# Nanobody changes at the surface of succinate dehydrogenase assembly factor 2

The target, succinate dehydrogenase assembly factor 2 from Thermomonas sp.: MNEEQIELNKLRWRCRRGMLELDVLLARWLERRWRQSPMPQRAVFLRLLDCEDDRLWRWLSGLDRPDDPEFVALVDEIRNLPVRA

The starting nanobody: QVQLVESGGGLVQAGDSLRLSCAASGRSSSFNVDGWFRQALGKEREFVAVILARLGVTYYTDSVKGRFTISRDNAKNTVYLQMNSLKPEDTAVYYCARGEAGRIRRDFLPSQFDYWGQGTQVTVSS

The two are predicted to dock like this:
């Protein structure tokens, strides 16, 4: 197992927060976008995962908005990922 | 305030199919979580199938996987349960339920769902 696969497995565990829809939203972005993402965006995602679940849910559900423009951009991307047919 | 009304129950023979419908009226949100539960005589109400309204992701209890399909028609605000290859063990009152995504956990306990229909009886004879 290479280092990239080990890192992805650890990130998969960090995406499991215990609230179903939040878990799905975070995992979808990780699986679909992480490998293609440049280092700066990967760093923003890691910082996002360090946020509290309540704040993440308020942002991802649209009840609140982050102050950080990098979080605004990433949250919008996560919310707008296409649903697979 | 949301009202849920189930229909489509009935008496069928083992191996038959049935399709349950749950028509919702009132407020709706892309963050609804819709589900089907069932309660057999003398047993507790149990989770059957759940669908996340926005994401379209589905979950099933093990005993119905491959036989039952939950789906949603957003235009009609209606949730369906297609039940194929029915078994006598599927006999129960089936309930439609709706909750908010922020309150739903993977174990799908009934207490997580805020709105319930009246139930529709499904009876599968051998």
């Amino acid at each position: 197992m290479n280092e990239e696969q080990i890192e992805l497995n650890k990130l998969r565990w960090r995406c499991r927060r215990g609230m179903l829809e939040l878990d799905v939203l975070l995992a979808r972005w990780l699986e679909r976008r992480w490998r293609q993402s440049p280092m700066p965006q990967r760093a923003v995602f890691l910082r996002l995962l360090d946020c509290e679940d309540d704040r993440l849910w308020r942002w991802l559900s649209g009840l609140d908005r982050p102050d950080d423009p990098e979080f605004v951009a990433l949250v919008d991307e996560i919310r707008n990922l296409p649903v697979r047919a | 305030q949301v009202q849920l009304v189930e229909s489509g129950g009935g008496l069928v023979q083992a191996g038959d199919s049935l399709r349950l419908s749950c028509a919702a009226s009132g407020r709706s949100s892309s963050f609804n979580v819709d589900g089907w539960f069932r309660q057999a005589l003398g047993k507790e109400r149990e989770f059957v199938a759940v669908i996340l309204a926005r994401l379209g992701v589905t979950y099933y209890t093990d005993s119905v996987k491959g036989r039952f399909t939950i789906s949603r028609d957003n235009a009609k605000n209606t949730v369906y349960l297609q039940m194929n290859s029915l078994k006598p063990e599927d006999t129960a009152v089936y309930y439609c339920a709706r909750g908010e995504a922020g309150r739903i956990r993977r174990d799908f306990l009934p207490s997580q769902f805020d709105y319930w229909g009246q139930g529709t009886q499904v009876t599968v004879s051998s």

Every structure and outcome here was computed, and none was measured. Residues are numbered sequentially along each chain, not by an antibody scheme.

The target's site included helical residues Leu20, Glu21, Asp23, Val24, Leu25, Arg28, Trp57 and Ser61, with Arg16, Gly18, Met19, Leu63 and Val83 in loops. The binder met it with all three CDR loops. Each step altered the running best, initially the starting nanobody.

## Step 1: F108S

F108S in CDR3 was predicted to impair binding and was dropped. Phenylalanine had rested against target Leu20, whereas the small, polar serine found no steady partner. The pose shifted and binder Leu52 also left Leu20, suggesting that nonpolar cover there helped seat the nanobody.

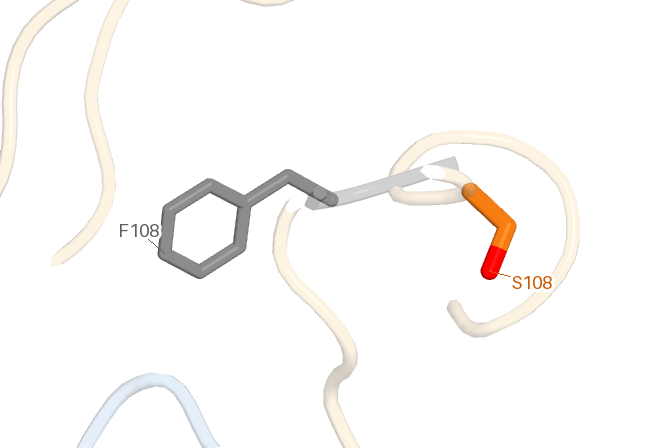
F108S, with the old binder laid onto the new pose and no target residue near enough to draw; close-ups show old side chains gray, new ones orange and target residues blue. Here and below, any dashes link polar atoms that lie close in one sampled model; the text counts only contacts that most of the models share.

## Step 2: F31N and G102T

With F31N in CDR1 and G102T in CDR3, predicted affinity was higher, giving a new running best. Asn31 kept contact with target Trp57 but lost Ser61. Thr102 packed against target Met19 and Trp57, which glycine had only grazed, and binder Arg54 gained a salt bridge to target Glu21. Filling space at 102 may have helped, although neither change was isolated.

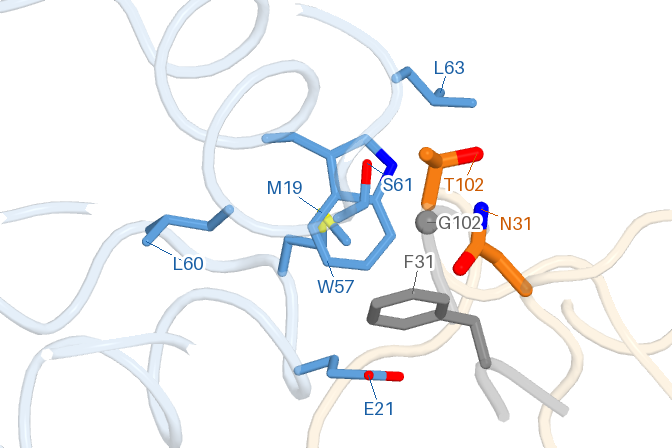
F31N and G102T near target Met19, Glu21, Trp57 and Ser61.

## Step 3: N31I, R54V and F108W

Together, N31I, R54V and F108W were computed to be unfavorable and were discarded. Ile31 added contact with target Leu63, and Trp108 stayed on target Leu20. In CDR2, Val54 packed against target Glu21, Trp57 and Ser61 but could not keep the salt bridge. New backbone hydrogen bonds to Glu21 may not have repaid that loss.

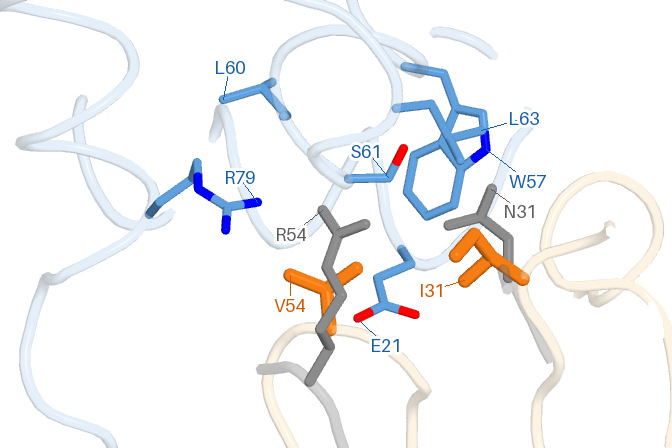
R54V and N31I near target Glu21, Trp57, Ser61 and Leu63, with the old binder laid onto the new pose.

## Step 4: N31F, L55V and F108L

N31F, L55V and F108L were predicted to strengthen binding and entered the running best. The restored Phe31 spanned target Trp57, Ser61 and Leu63. Val55 in CDR2 kept leucine's contacts with target Glu21, Val24 and Leu25, adding a hydrogen bond from its backbone to Arg28. Leu108 only brushed target Leu20, but binder Ile104 now packed there. No single change could be credited.

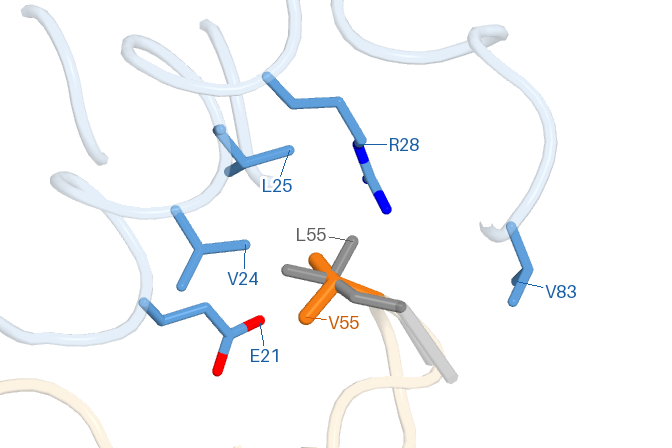
L55V beside target Glu21, Val24, Leu25 and Arg28.

## Step 5: F31D and V55L

F31D with V55L left predicted affinity about the same and was not adopted. Asp31 scarcely reached target Trp57, and Leu55 lacked the bond to target Arg28. New packing by binder Arg54 on target Ser61 and binder Ala101 on target Glu21 may have compensated.

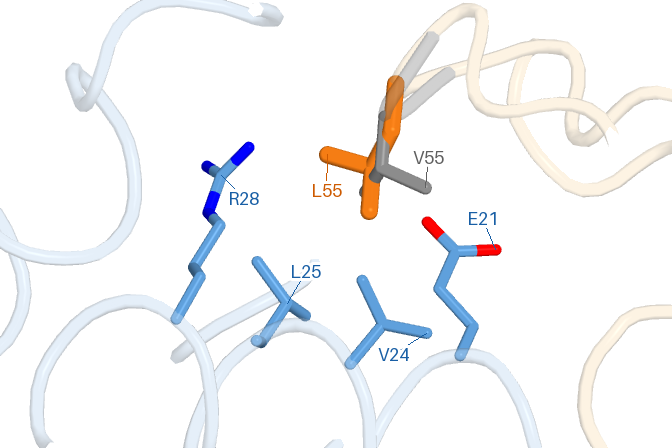
V55L beside target Glu21, Val24, Leu25 and Arg28.

## Step 6: R106W

R106W in CDR3 was expected to hurt binding, so arginine stayed. It had lain against target Arg16, despite their like charges, and formed a salt bridge with Asp23. Tryptophan packed on target Leu20, Asp23 and Val24 and hydrogen-bonded to Asp23. Its bulk perhaps displaced neighbors, since binder Val55 lost target Val24 and binder Tyr59 lost target Leu20.

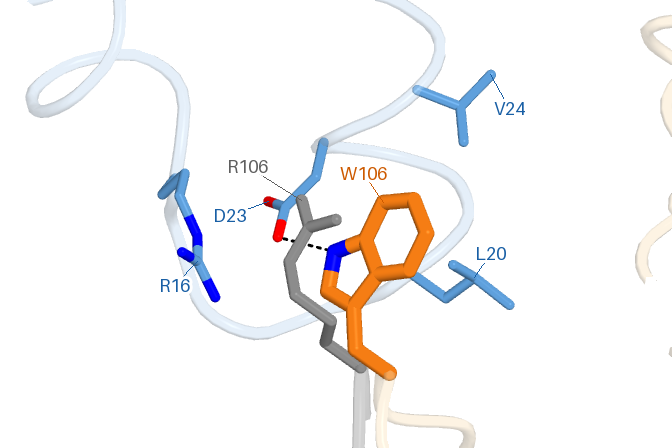
R106W among target Arg16, Leu20, Asp23 and Val24.

## Step 7: V55L and T102Y

Predicted affinity was lower with V55L and T102Y, and both were set aside. Leu55 again lacked the bond to target Arg28. Tyr102 reached the same target residues as threonine, Met19 and Trp57, while binder Phe31 lost target Leu63. The ring may have been too large.

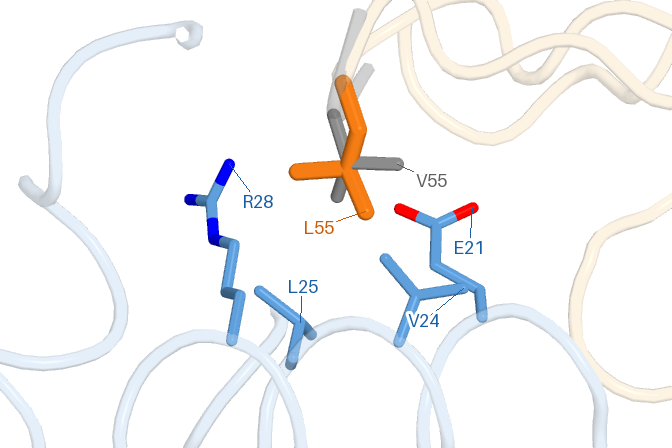
V55L near target Glu21, Val24, Leu25 and Arg28.

## Step 8: I104V

I104V in CDR3 was predicted to weaken binding and was rejected. The backbone-to-backbone hydrogen bond with target Leu20 survived, but the side-chain packing did not. Isoleucine's extra carbon apparently supplied the necessary reach.

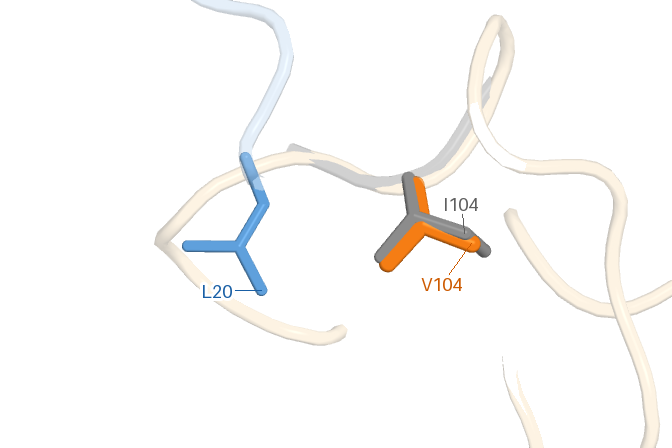
I104V beside target Leu20.

## Step 9: Y59V

Y59V in CDR2 was computed to be unfavorable, and tyrosine remained. Its ring had lain against target Leu20, while the shorter valine made no lasting contact. Binder Val57 gained target Val24, seemingly too little compensation for uncovering Leu20.

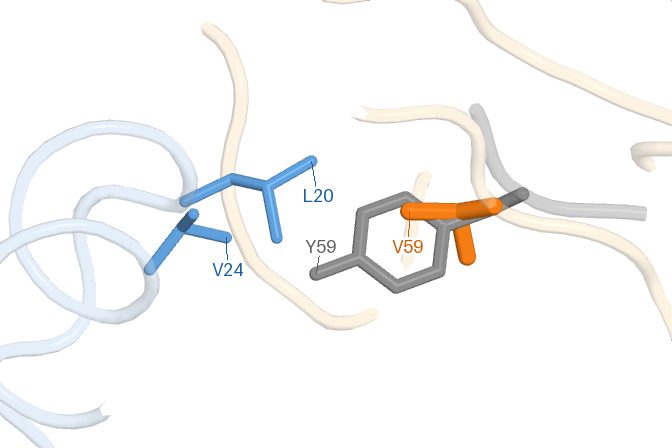
Y59V with target Leu20 and Val24.

## Step 10: F31Y and I104V

F31Y with I104V was predicted to impair binding and was not kept. Tyr31 preserved phenylalanine's contacts and added a hydrogen bond to the backbone of target Ser61. Val104 again lost packing on target Leu20. Since I104V alone had been computed to be unfavorable, tyrosine's own effect remained uncertain.

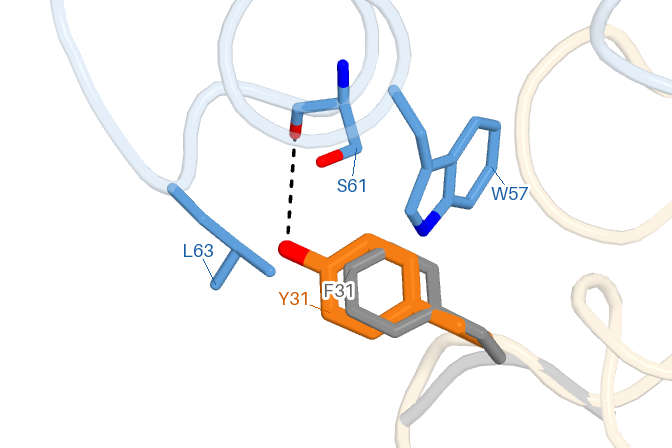
F31Y against target Trp57, Ser61 and Leu63.

## Step 11: T102N

T102N was computed to be roughly neutral, and the running best kept threonine. Asparagine, also compact and polar, maintained the packing against target Met19 and Trp57.

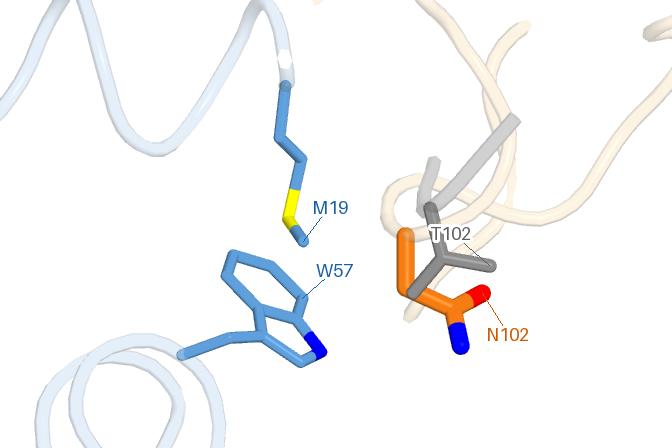
T102N beside target Met19 and Trp57.

## Step 12: T102F

T102F was expected to hurt binding and was discarded. Phenylalanine still touched target Met19 and Trp57, so the contacts alone did not explain the result. Alongside the tyrosine and asparagine variants, it suggested limited room for a ring.

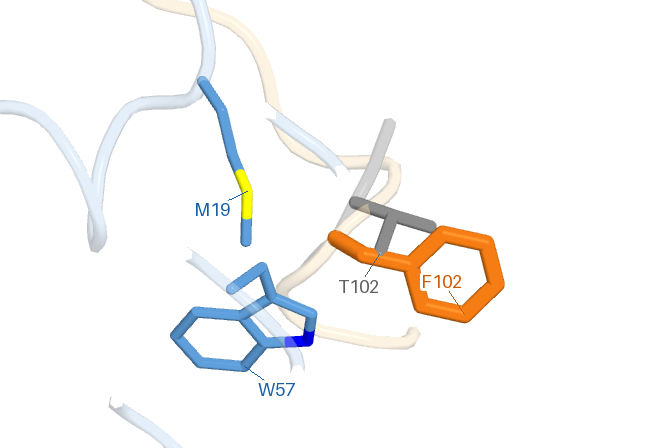
T102F beside target Met19 and Trp57.

## Step 13: L52H, V57M and T102L

L52H, V57M and T102L were predicted to weaken binding greatly and were abandoned. No reliable pose emerged. Previously, in CDR2, Leu52 had packed on target Leu20 and Glu21 and Val57 had grazed target Val24, while Thr102 in CDR3 had met target Met19 and Trp57. A polar histidine might suit Leu20 poorly, but the cause could not be assigned.

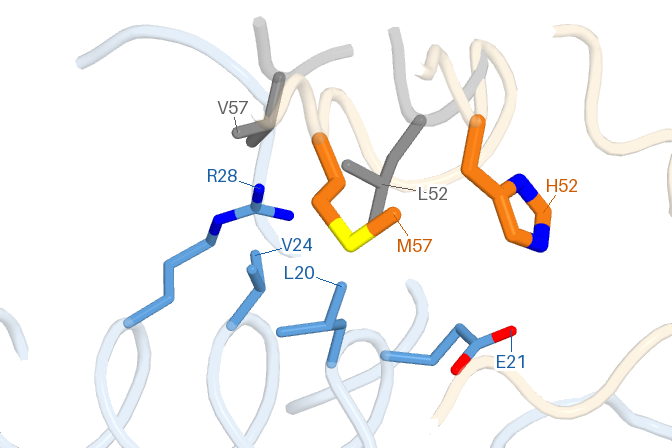
L52H and V57M near target Leu20, Glu21, Val24 and Arg28.

## Step 14: R103K

R103K in CDR3 was predicted to improve binding and joined the running best. Both side chains are positively charged, and neither touched the target steadily, so the contacts offered no explanation.

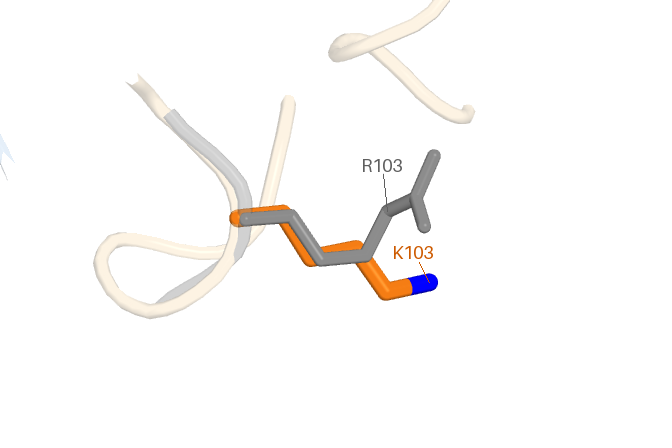
R103K, with no target residue near enough to draw.

## Step 15: A101M, R106G and L108V

With A101M, R106G and L108V, all in CDR3, predicted affinity was far lower, and none was retained. Ala101 had packed on target Trp57, Arg106 had lain against target Arg16, and Leu108 had brushed target Leu20. The variant could not be placed with confidence, leaving crowding by methionine and loosening by glycine as conjectures.

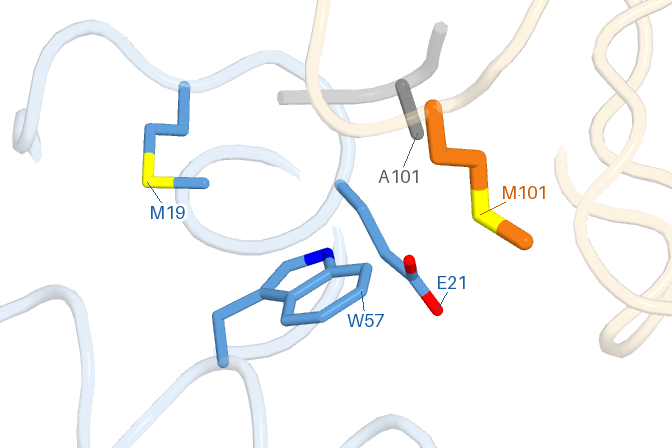
A101M near target Met19, Glu21 and Trp57.

## Step 16: F31N, V57Q and R106N

F31N, V57Q and R106N were computed to be strongly unfavorable and were dropped. Gln57 packed on target Val24 and hydrogen-bonded to Arg28, while Asn106 exchanged contact with target Arg16 for a hydrogen bond to Asp23. Asn31 barely reached target Trp57, and binder Val55 lost target Val24. Lost packing may have outweighed the new bonds, although Asn31 had been tolerated in step 2.

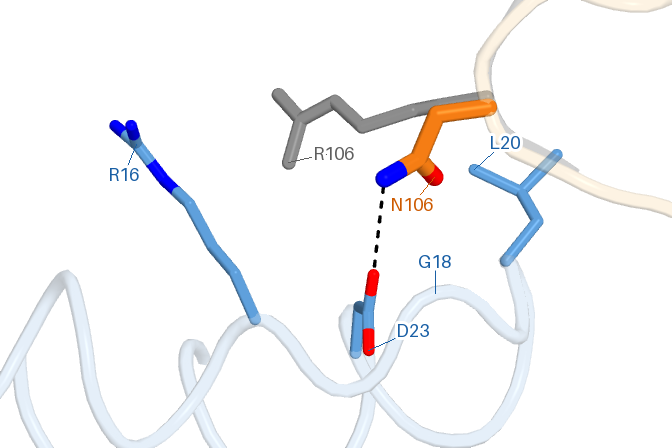
R106N near target Arg16, Gly18, Leu20 and Asp23.

## Step 17: F31W, G56Y and A101S

F31W, G56Y and A101S were predicted to impair binding and were not adopted. Trp31 traded target Leu63 for Glu21 and hydrogen-bonded to the Ser61 backbone. Tyr56 in CDR2 packed on target Val83, which glycine had hardly touched. Ser101 hydrogen-bonded to target Glu21, while binder Arg54 lost its salt bridge there, possibly through competition for that carboxylate.

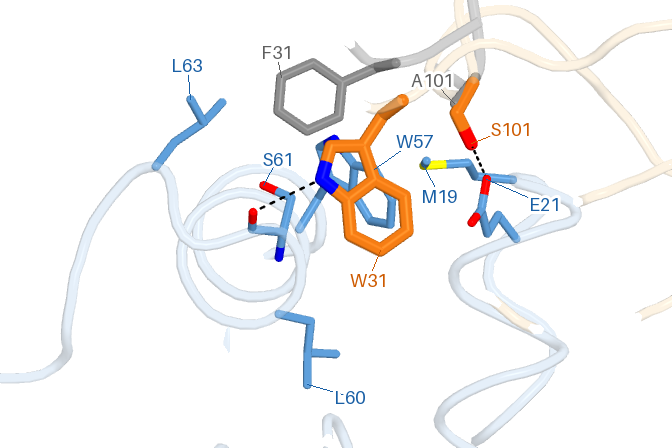
F31W and A101S near target Glu21, Trp57, Ser61 and Leu63.

## What the target wants from a binder

The best design came from step 14 and carried L55V, G102T, R103K and F108L. Its modelled interface was confident, and its predicted affinity was far higher than at the start.

Its sequence: QVQLVESGGGLVQAGDSLRLSCAASGRSSSFNVDGWFRQALGKEREFVAVILARVGVTYYTDSVKGRFTISRDNAKNTVYLQMNSLKPEDTAVYYCARGEATKIRRDLLPSQFDYWGQGTQVTVSS

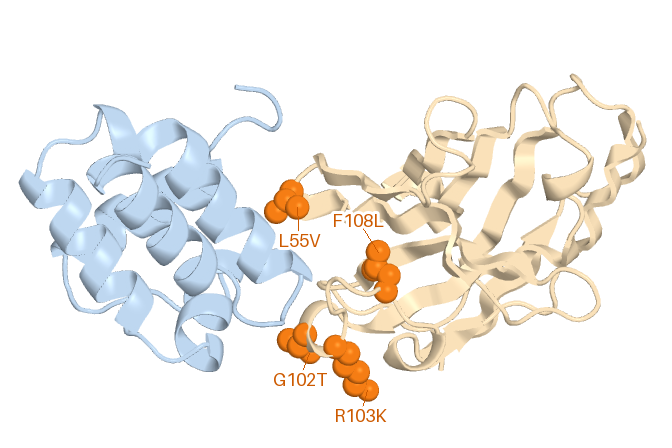
The final complex, with the target pale blue, the binder pale orange and side chains that differ from the start as orange spheres.

The predictions favored nonpolar cover of target Leu20 by binder Leu52, Tyr59 and Ile104, with the clearest evidence at 59 and 104. Around target Trp57, they favored a compact threonine or asparagine at binder position 102, accompanied in the best design by Ala101 and Phe31, although aspartate at 31 was tolerated in one combination.

On less direct evidence, they favored binder Arg54 paired with target Glu21, and binder Val55 against target Val24 and Leu25 with its backbone bonded to Arg28. Arginine was preferred at binder position 106 and, for unexplained reasons, lysine at 103.

The binder changes to avoid were shortening 59 or 104, serine at 108, and aromatic rings at 102 or 106. Added hydrogen bonds did not rescue predicted affinity in variants that also gave up established packing or the salt bridge to target Glu21.